# Editing a nanobody against a Pseudoduganella acylphosphatase

A glutamate stands out at this site on the acylphosphatase from Pseudoduganella, placing a charge beside the leucines, alanines and tryptophan of a mostly helical surface. The binder is a 122-residue nanobody. All structures and binding changes described here are computational predictions, not observations.

Target sequence: MAIRLIIEGTVQGVGFRHALATEATALGLDGWVCNRRDGTVEACLRGPQDQVEALAAWSRHGPPGARVTGLTRTVADDGEIAGNGFHIAATR

Starting nanobody: QVQLVESGGGLVQAGGSLRLSCAASGLTFSRSALGWFRQAPGKEREFVAAITFLGLTFYADSVKGRFTISRDNSKNTQYLQMNSLKPEDTAVYYCAAGRAGRYYLPESYDYWGQGTQVTVSS

Backbone model:
């Protein structure tokens, strides 16, 4: 299962990318997370459906200090996630 | 020295409830992935429940809706609340802790308790 998330709100500068990447790595998911210059956080997650869905559900609230006002979920192509592992990608 | 000690097992009638506890020493649960596994006679150890670093919970399909994993970091203890117990839940229950990559695999956990027997009679 591969999905893309666009996470809106007070979501940058609150540890969102770090928390998501740490958990995704611990779950053995593939993909990436980055800040976007419009103030959102974008993530692509690939892995078992239950783990991807659980992390997506957590992203509706994020870490302490975050205020999520919107979450857009779309299907992601496997080509958008190159290789194995999970990393924090450059701001775009 | 890391030590995990389970308690709360016992004999219970079908439909009943038990709460298992697992207390740790030498390991800080707040920085660990935590799990429960069980093993019935003649079977391999199977995954029951896990709670991750972020507090996400995962359950085997056979126990979803009946079992709840939780932790109390102030007491360095994790719990498994088992409701609506069935005879097929009869097993030795083990708590586990470590850095879990794949939380449903026993090899993802570095530390294990000695186990506590749960017996569910019809």
């Amino acid at each position: 299962m591969a999905i893309r998330l666009i996470i809106e709100g007070t979501v940058q500068g609150v540890g969102f990318r770090h928390a998501l990447a740490t958990e995704a790595t611990a779950l053995g998911l593939d993909g990436w997370v980055c800040n976007r210059r419009d103030g959102t956080v974008e993530a692509c997650l690939r892995g078992p459906q239950d783990q991807v869905e659980a992390l997506a559900a957590w992203s509706r609230h994020g870490p302490p200090g975050a205020r999520v006002t919107g979450l857009t979920r779309t299907v992601a192509d496997d080509g958008e996630i190159a290789g194995n592992g999970f990393h924090i990608a450059a701001t775009r | 020295q890391v030590q995990l000690v389970e308690s709360g097992g016992g004999l219970v009638q079908a439909g009943g409830s038990l709460r298992l506890s697992c207390a740790a020493s030498g390991l800080t649960f707040s920085r660990s992935a935590l799990g429960w596994f069980r093993q019935a006679p003649g079977k391999e150890r199977e995954f029951v429940a896990a709670i991750t670093f972020l507090g996400l919970t995962f359950y085997a399909d056979s126990v979803k809706g009946r079992f709840t994993i939780s932790r109390d970091n102030s007491k360095n203890t994790q719990y498994l609340q088992m409701n609506s117990l069935k005879p097929e839940d009869t097993a030795v229950y083990y708590c586990a802790a470590g850095r879990a990559g794949r939380y449903y695999l026993p090899e993802s956990y570095d530390y294990w308790g000695q186990g506590t027997q749960v017996t569910v009679s019809s």

Numbering is sequential along each chain and follows no antibody scheme. The nanobody initially meets the target through its CDR2 and CDR3 loops. Each trial edits the best design so far, called the parent, and is compared with it.

## Trial 1: F53L/Y103V

Binder Phe53 in CDR2 rests on target Ala26, while Tyr103 in CDR3 contacts target Leu27 and Gln51 and hydrogen-bonds to Asp50. The pair of edits is predicted to be helpful and is carried forward. Both new side chains only graze the target, but binder Arg102 gains contact with target Pro48. Smaller residues may let the loops settle differently, though neither edit can be credited alone.

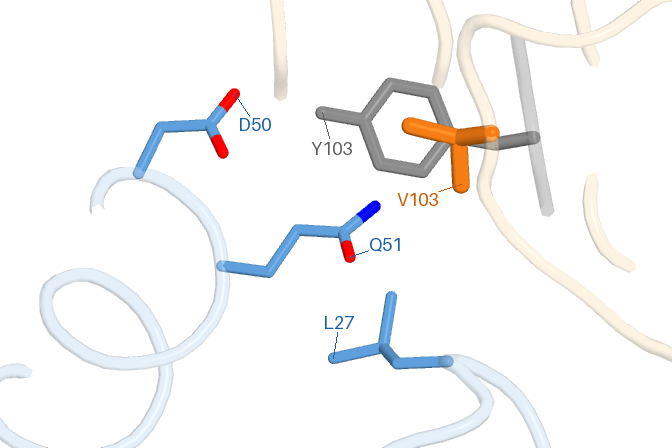
Y103V is shown with the old side chain in gray, the new one in orange, and target Leu27, Asp50 and Gln51 in blue. Throughout, dashed lines are the polar contacts of just the one model drawn; the text follows the consensus of the predictions, so the two can differ.

## Trial 2: L54I

Leu54 in CDR2 lies against target Glu23 and Trp58, and its backbone hydrogen-bonds to Glu23. With isoleucine, the predicted effect is strongly negative. No reliable binding pose emerges. Since the two residues are isomers, side-chain shape probably matters here as well as hydrophobicity.

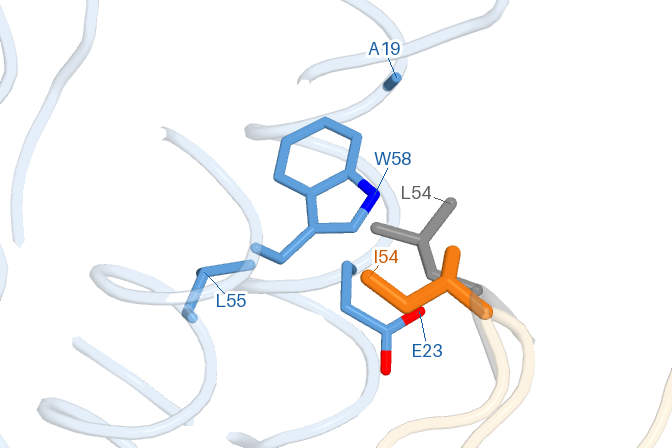
L54I is shown with target Ala19, Glu23, Leu55 and Trp58.

## Trial 3: F58Y

This edit adds a hydroxyl to Phe58 in CDR2, which touches target Leu27, Asp50, Gln51 and Ala54. The variant is far inferior by the score. Its placement is uncertain, but the hydroxyl may crowd the site or be buried without a partner.

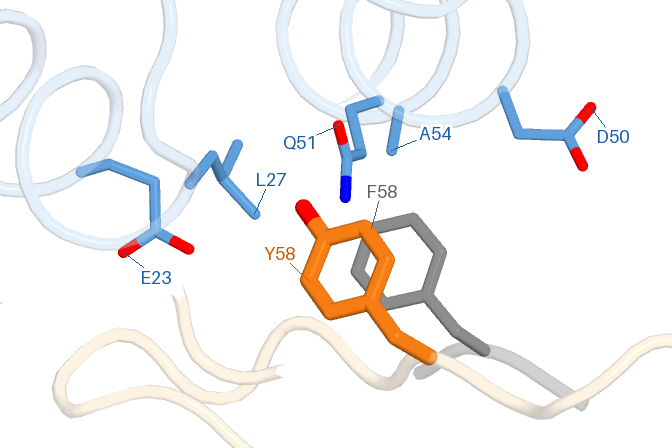
F58Y appears beside target Leu27, Asp50, Gln51 and Ala54.

## Trial 4: L56E/F58S

Leu56 in CDR2 contacts target Glu23, Ala54, Leu55 and Trp58, next to the patch under binder Phe58. Replacing both is computed to be highly unfavorable. The complex has no dependable pose, plausibly because two hydrophobic contacts are removed and a negative charge arrives near target Glu23.

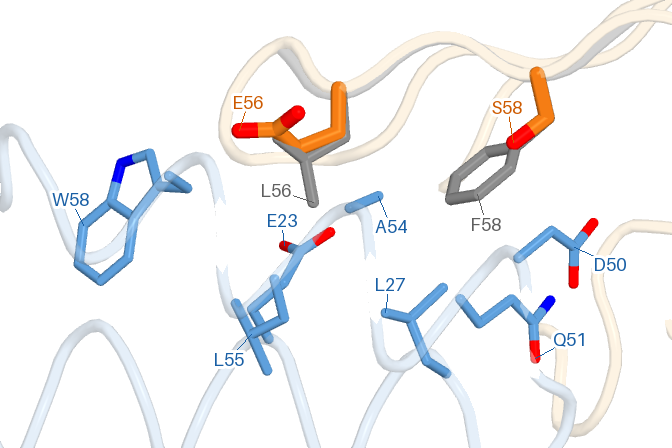
L56E/F58S is laid onto the parent's pose near target Glu23, Leu27, Ala54 and Trp58.

## Trial 5: F58Y/R102L

Binder Phe58 sits against target Leu27, Asp50, Gln51 and Ala54, and Arg102 in CDR3 touches target Pro48. Together the edits are predicted to be very harmful. The binding geometry is unresolved. F58Y alone causes a large loss, so the effect of leucine cannot be separated.

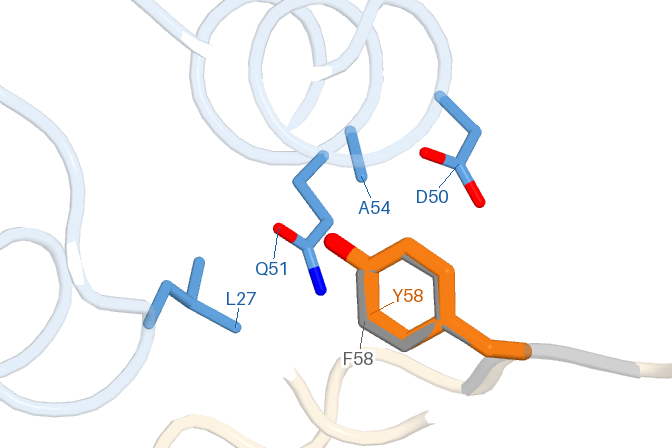
F58Y is overlaid on the parent's pose with target Leu27, Asp50, Gln51 and Ala54.

## Trial 6: T52I

Thr52 in CDR2 both touches target Glu23 and hydrogen-bonds to it. Isoleucine has a large negative predicted effect. The model cannot place this variant with confidence, perhaps because a bulkier side chain with no hydroxyl suits the carboxylate poorly.

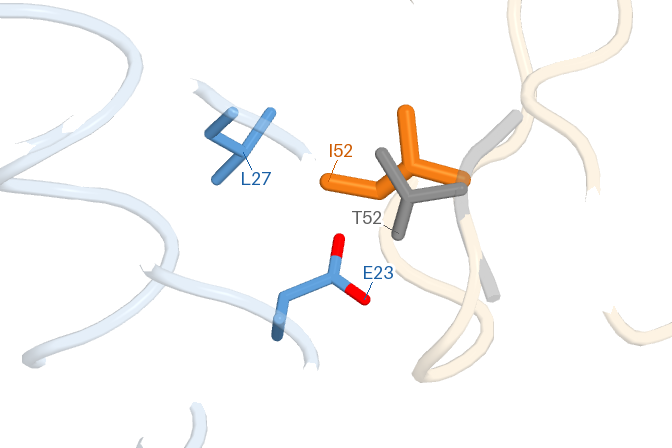
T52I is shown with target Glu23 and Leu27.

## Trial 7: L54E

Glutamate replaces binder Leu54, which contacts target Glu23 and Trp58. By the score, the result is far inferior to the parent. No trustworthy pose is found. Repulsion from Glu23 and loss of nonpolar contact with Trp58 are likely contributors.

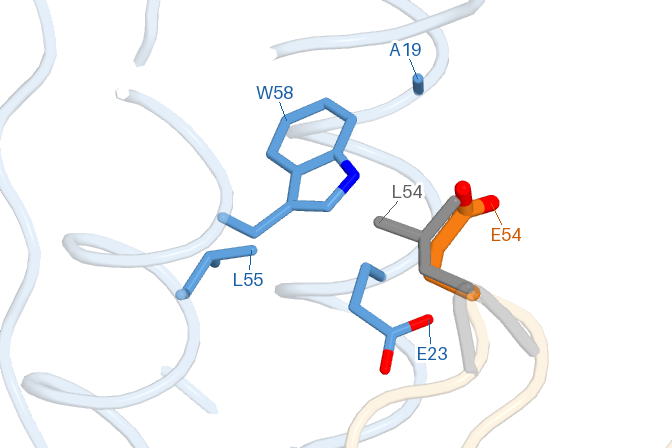
L54E is laid onto the parent's pose beside target Ala19, Glu23, Leu55 and Trp58.

## Trial 8: A33I

Ala33 in CDR1 has no consistent contact with the target. Isoleucine is computed to be favorable, and the variant becomes the parent. Ile33 brushes target Ala26, while binder Thr52 and Phe58 lose packing against target Glu23 and Leu27, respectively. The larger residue may fill a gap, but the contacts do not clearly explain the gain.

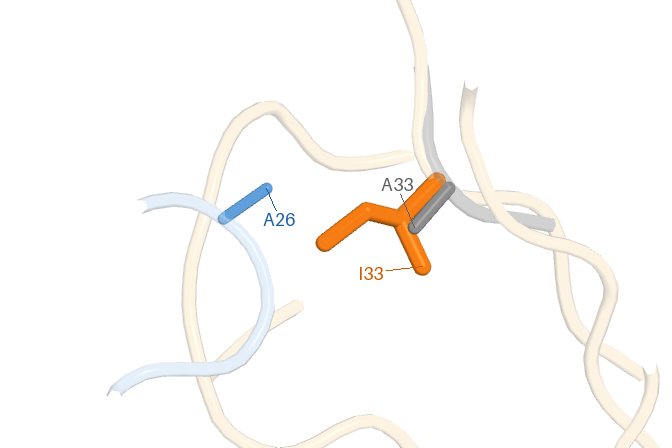
A33I appears with target Ala26.

## Trial 9: R102Y

Binder Arg102 leans on target Pro48. The predicted effect of tyrosine is positive, and the edit is kept. Tyr102 contacts both Pro48 and Gln51 of the target, and the backbone of binder Val103 gains a hydrogen bond to Gln51. Binder Ile33 now reaches target Leu27, and binder Thr52 regains its packing on Glu23. An aromatic ring may offer the proline a firmer surface than flexible arginine does.

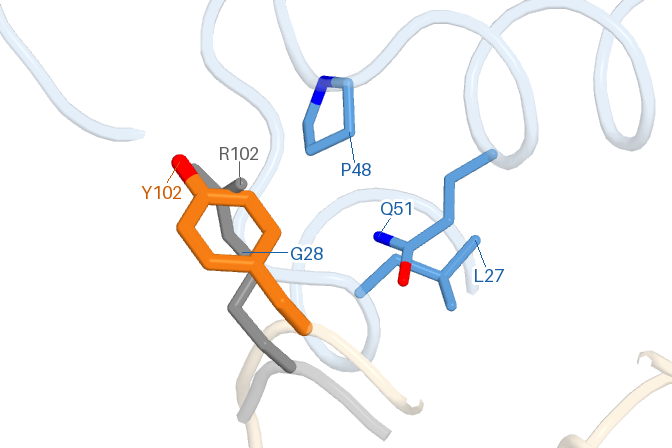
R102Y is shown with target Leu27, Gly28, Pro48 and Gln51.

## Trial 10: T52R

Arginine replaces binder Thr52, a hydrogen-bond partner of target Glu23. The edit is predicted to be very harmful. It leaves no well-defined pose, suggesting that an opposite charge cannot compensate for a side chain too long for the space.

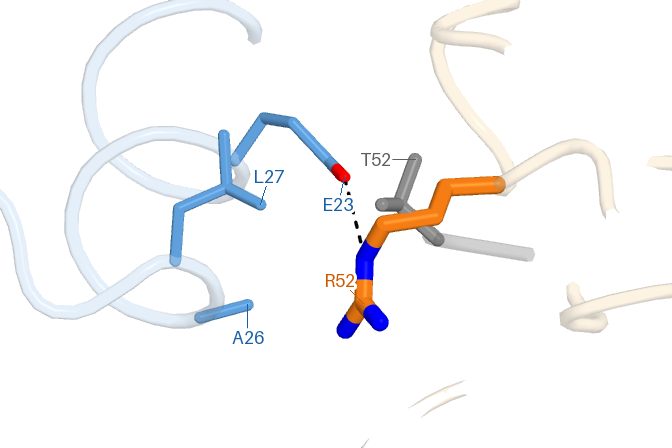
T52R appears beside target Glu23, Ala26 and Leu27.

## Trial 11: L54A

This edit shortens binder Leu54 where it meets target Glu23 and Trp58. It is computed to be strongly unfavorable. Ala54 keeps the backbone hydrogen bond and touches the same residues, so a change of partners does not explain the loss. A methyl group probably buries much less of their surface.

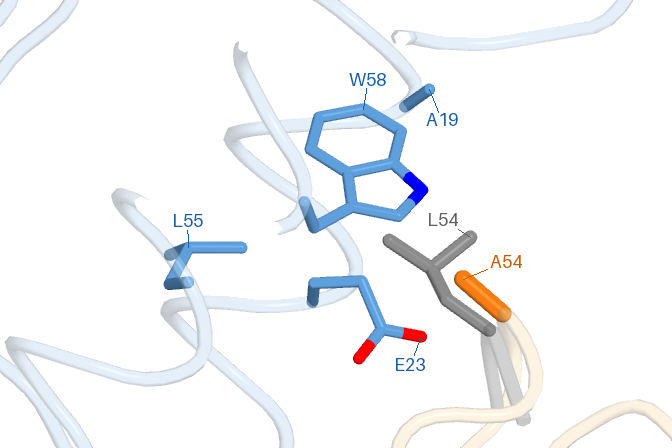
L54A is shown with target Ala19, Glu23, Leu55 and Trp58.

## Trial 12: F58W/G101S

In this parent, binder Phe58 touches target Gln51 and Ala54, and Gly101 in CDR3 shares a backbone-to-backbone hydrogen bond with target Ala26. The variant is inferior by the score. Trp58 keeps both contacts, whereas Ser101 makes a backbone hydrogen bond to Gln51 in place of the one to Ala26. Either the larger ring or a shifted loop could be responsible.

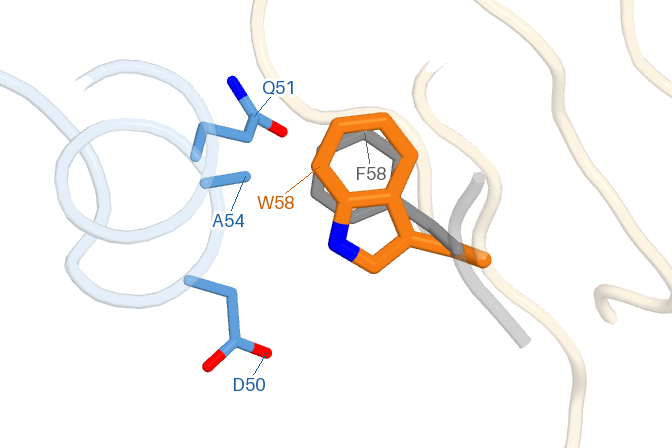
F58W appears with target Asp50, Gln51 and Ala54.

## Trial 13: L54R

Arginine takes the place of binder Leu54 against target Glu23 and Trp58. The predicted effect is sharply negative. No reliable pose results. Alongside the isoleucine, glutamate and alanine variants, this suggests that leucine's particular nonpolar shape matters more than charge pairing.

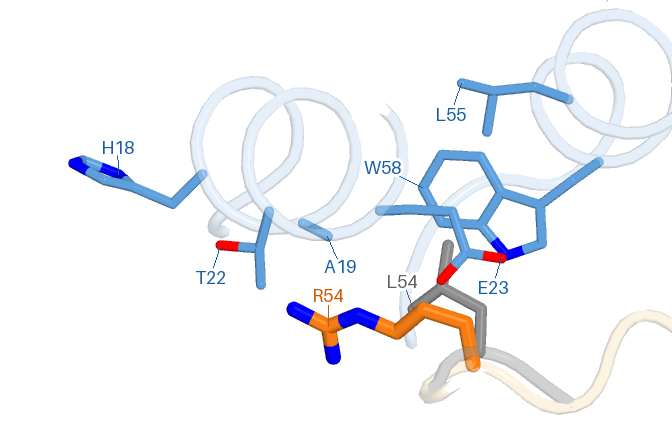
L54R is overlaid on the parent's pose near target Ala19, Thr22, Glu23 and Trp58.

## Trial 14: F58Y/Y102F

Binder Phe58, on target Gln51 and Ala54, gains a hydroxyl, while binder Tyr102, on target Pro48 and Gln51, loses one. The combination is computed to be highly unfavorable. Its pose is uncertain, as with the earlier F58Y variants, so it reveals little about the hydroxyl of Tyr102.

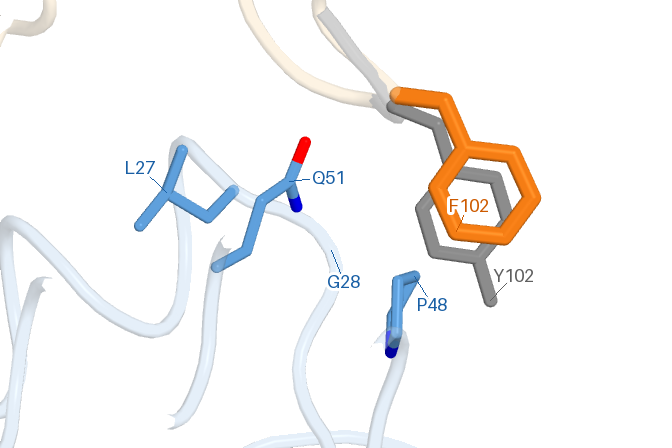
Y102F is laid onto the parent's pose with target Leu27, Gly28, Pro48 and Gln51.

## Trial 15: L56V

Binder Leu56 spans target Glu23, Ala54, Leu55 and Trp58. Valine is predicted to be very harmful. It retains Ala54 and Trp58 but loses Glu23 and Leu55, apparently being too short to cover the whole patch.

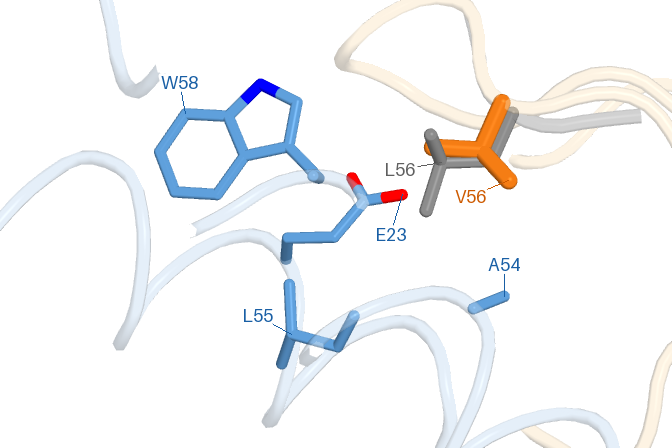
L56V is shown with target Glu23, Ala54, Leu55 and Trp58.

## Trial 16: T52K

Lysine replaces binder Thr52 at its hydrogen bond with target Glu23. This design is far inferior by the score. As with arginine, the model settles on no clear pose, again suggesting limited room.

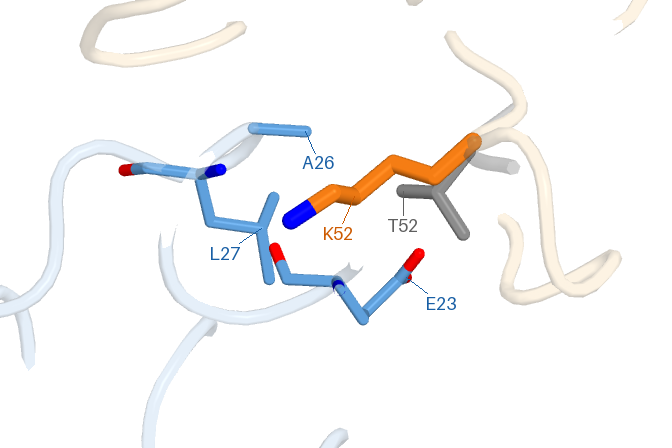
T52K is overlaid on the parent's pose beside target Glu23, Ala26 and Leu27.

## Trial 17: I33R/Y102R

Binder Ile33 contacts target Ala26 and Leu27, and binder Tyr102 contacts target Pro48 and Gln51. The two arginines have a negative predicted effect. Arg33 only skims Ala26, and Arg102 keeps just Pro48. Binder Leu53 loses its backbone hydrogen bond to target Glu23 and its contact with Ala26, although binder Phe58 regains Leu27. Undoing the favorable R102Y edit probably explains some of the loss.

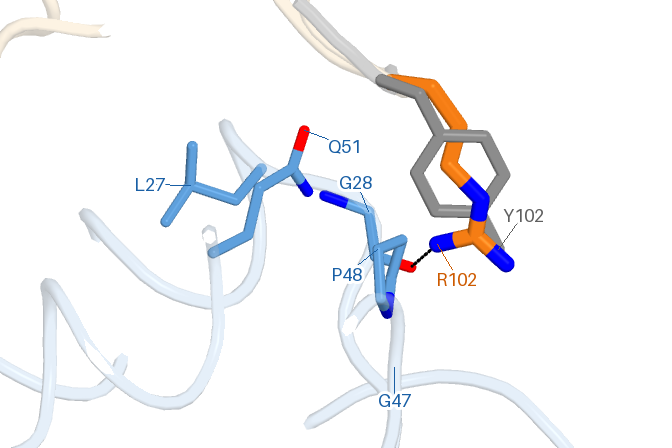
Y102R appears with target Leu27, Gly28, Gly47, Pro48 and Gln51.

## Trial 18: T52S

This edit removes a methyl group from binder Thr52, which packs against and hydrogen-bonds to target Glu23. Serine is predicted to be helpful and is kept. The hydrogen bond survives without the packing. Target Leu27 now contacts binder Phe58 instead of Ile33, binder Tyr102 gains target Gly28, and binder Tyr104 trades target Asp50 for Pro48. Keeping the hydroxyl on a smaller residue may let the interface seat more comfortably.

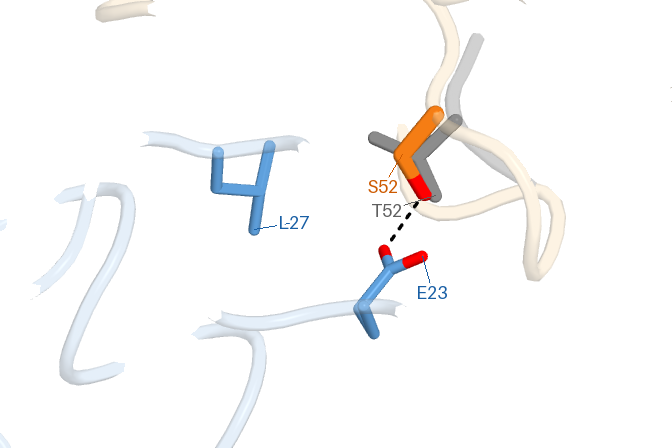
T52S is shown with target Glu23 and Leu27.

## The resulting design: A33I/T52S/F53L/R102Y/Y103V

The best design comes from trial 18. It is far superior to the start by the score, and its interface is predicted with confidence.

Final nanobody: QVQLVESGGGLVQAGGSLRLSCAASGLTFSRSILGWFRQAPGKEREFVAAISLLGLTFYADSVKGRFTISRDNSKNTQYLQMNSLKPEDTAVYYCAAGRAGYVYLPESYDYWGQGTQVTVSS

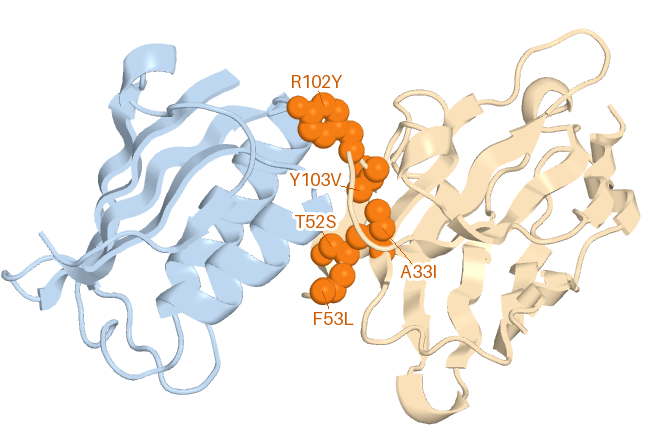
The whole final complex is shown with the target in pale blue, the binder in pale orange, and side chains that differ from the start as orange spheres.

## What this target wants from a binder

The predictions favor a CDR2 that meets target Glu23 with neutral hydrogen bonds, from a small hydroxyl-bearing residue at position 52, preferably serine, and from the backbone at 53 and 54. Beside these, they favor leucines at binder positions 54 and 56 against target Trp58, and phenylalanine at binder position 58 against target Leu27, Gln51 and Ala54.

The surrounding positions appear more adaptable. The model prefers binder Ile33 near target Ala26 and binder Tyr102 on target Pro48. The best design also keeps the backbone hydrogen bond from binder Gly101 to target Ala26, and carries Leu53 and Val103, which are supported only as a pair.

The predictions argue against bulky or positively charged residues at binder position 52, despite the nearby glutamate. They also discourage charging, shortening or rebranching Leu54, shortening Leu56, and adding a hydroxyl to Phe58.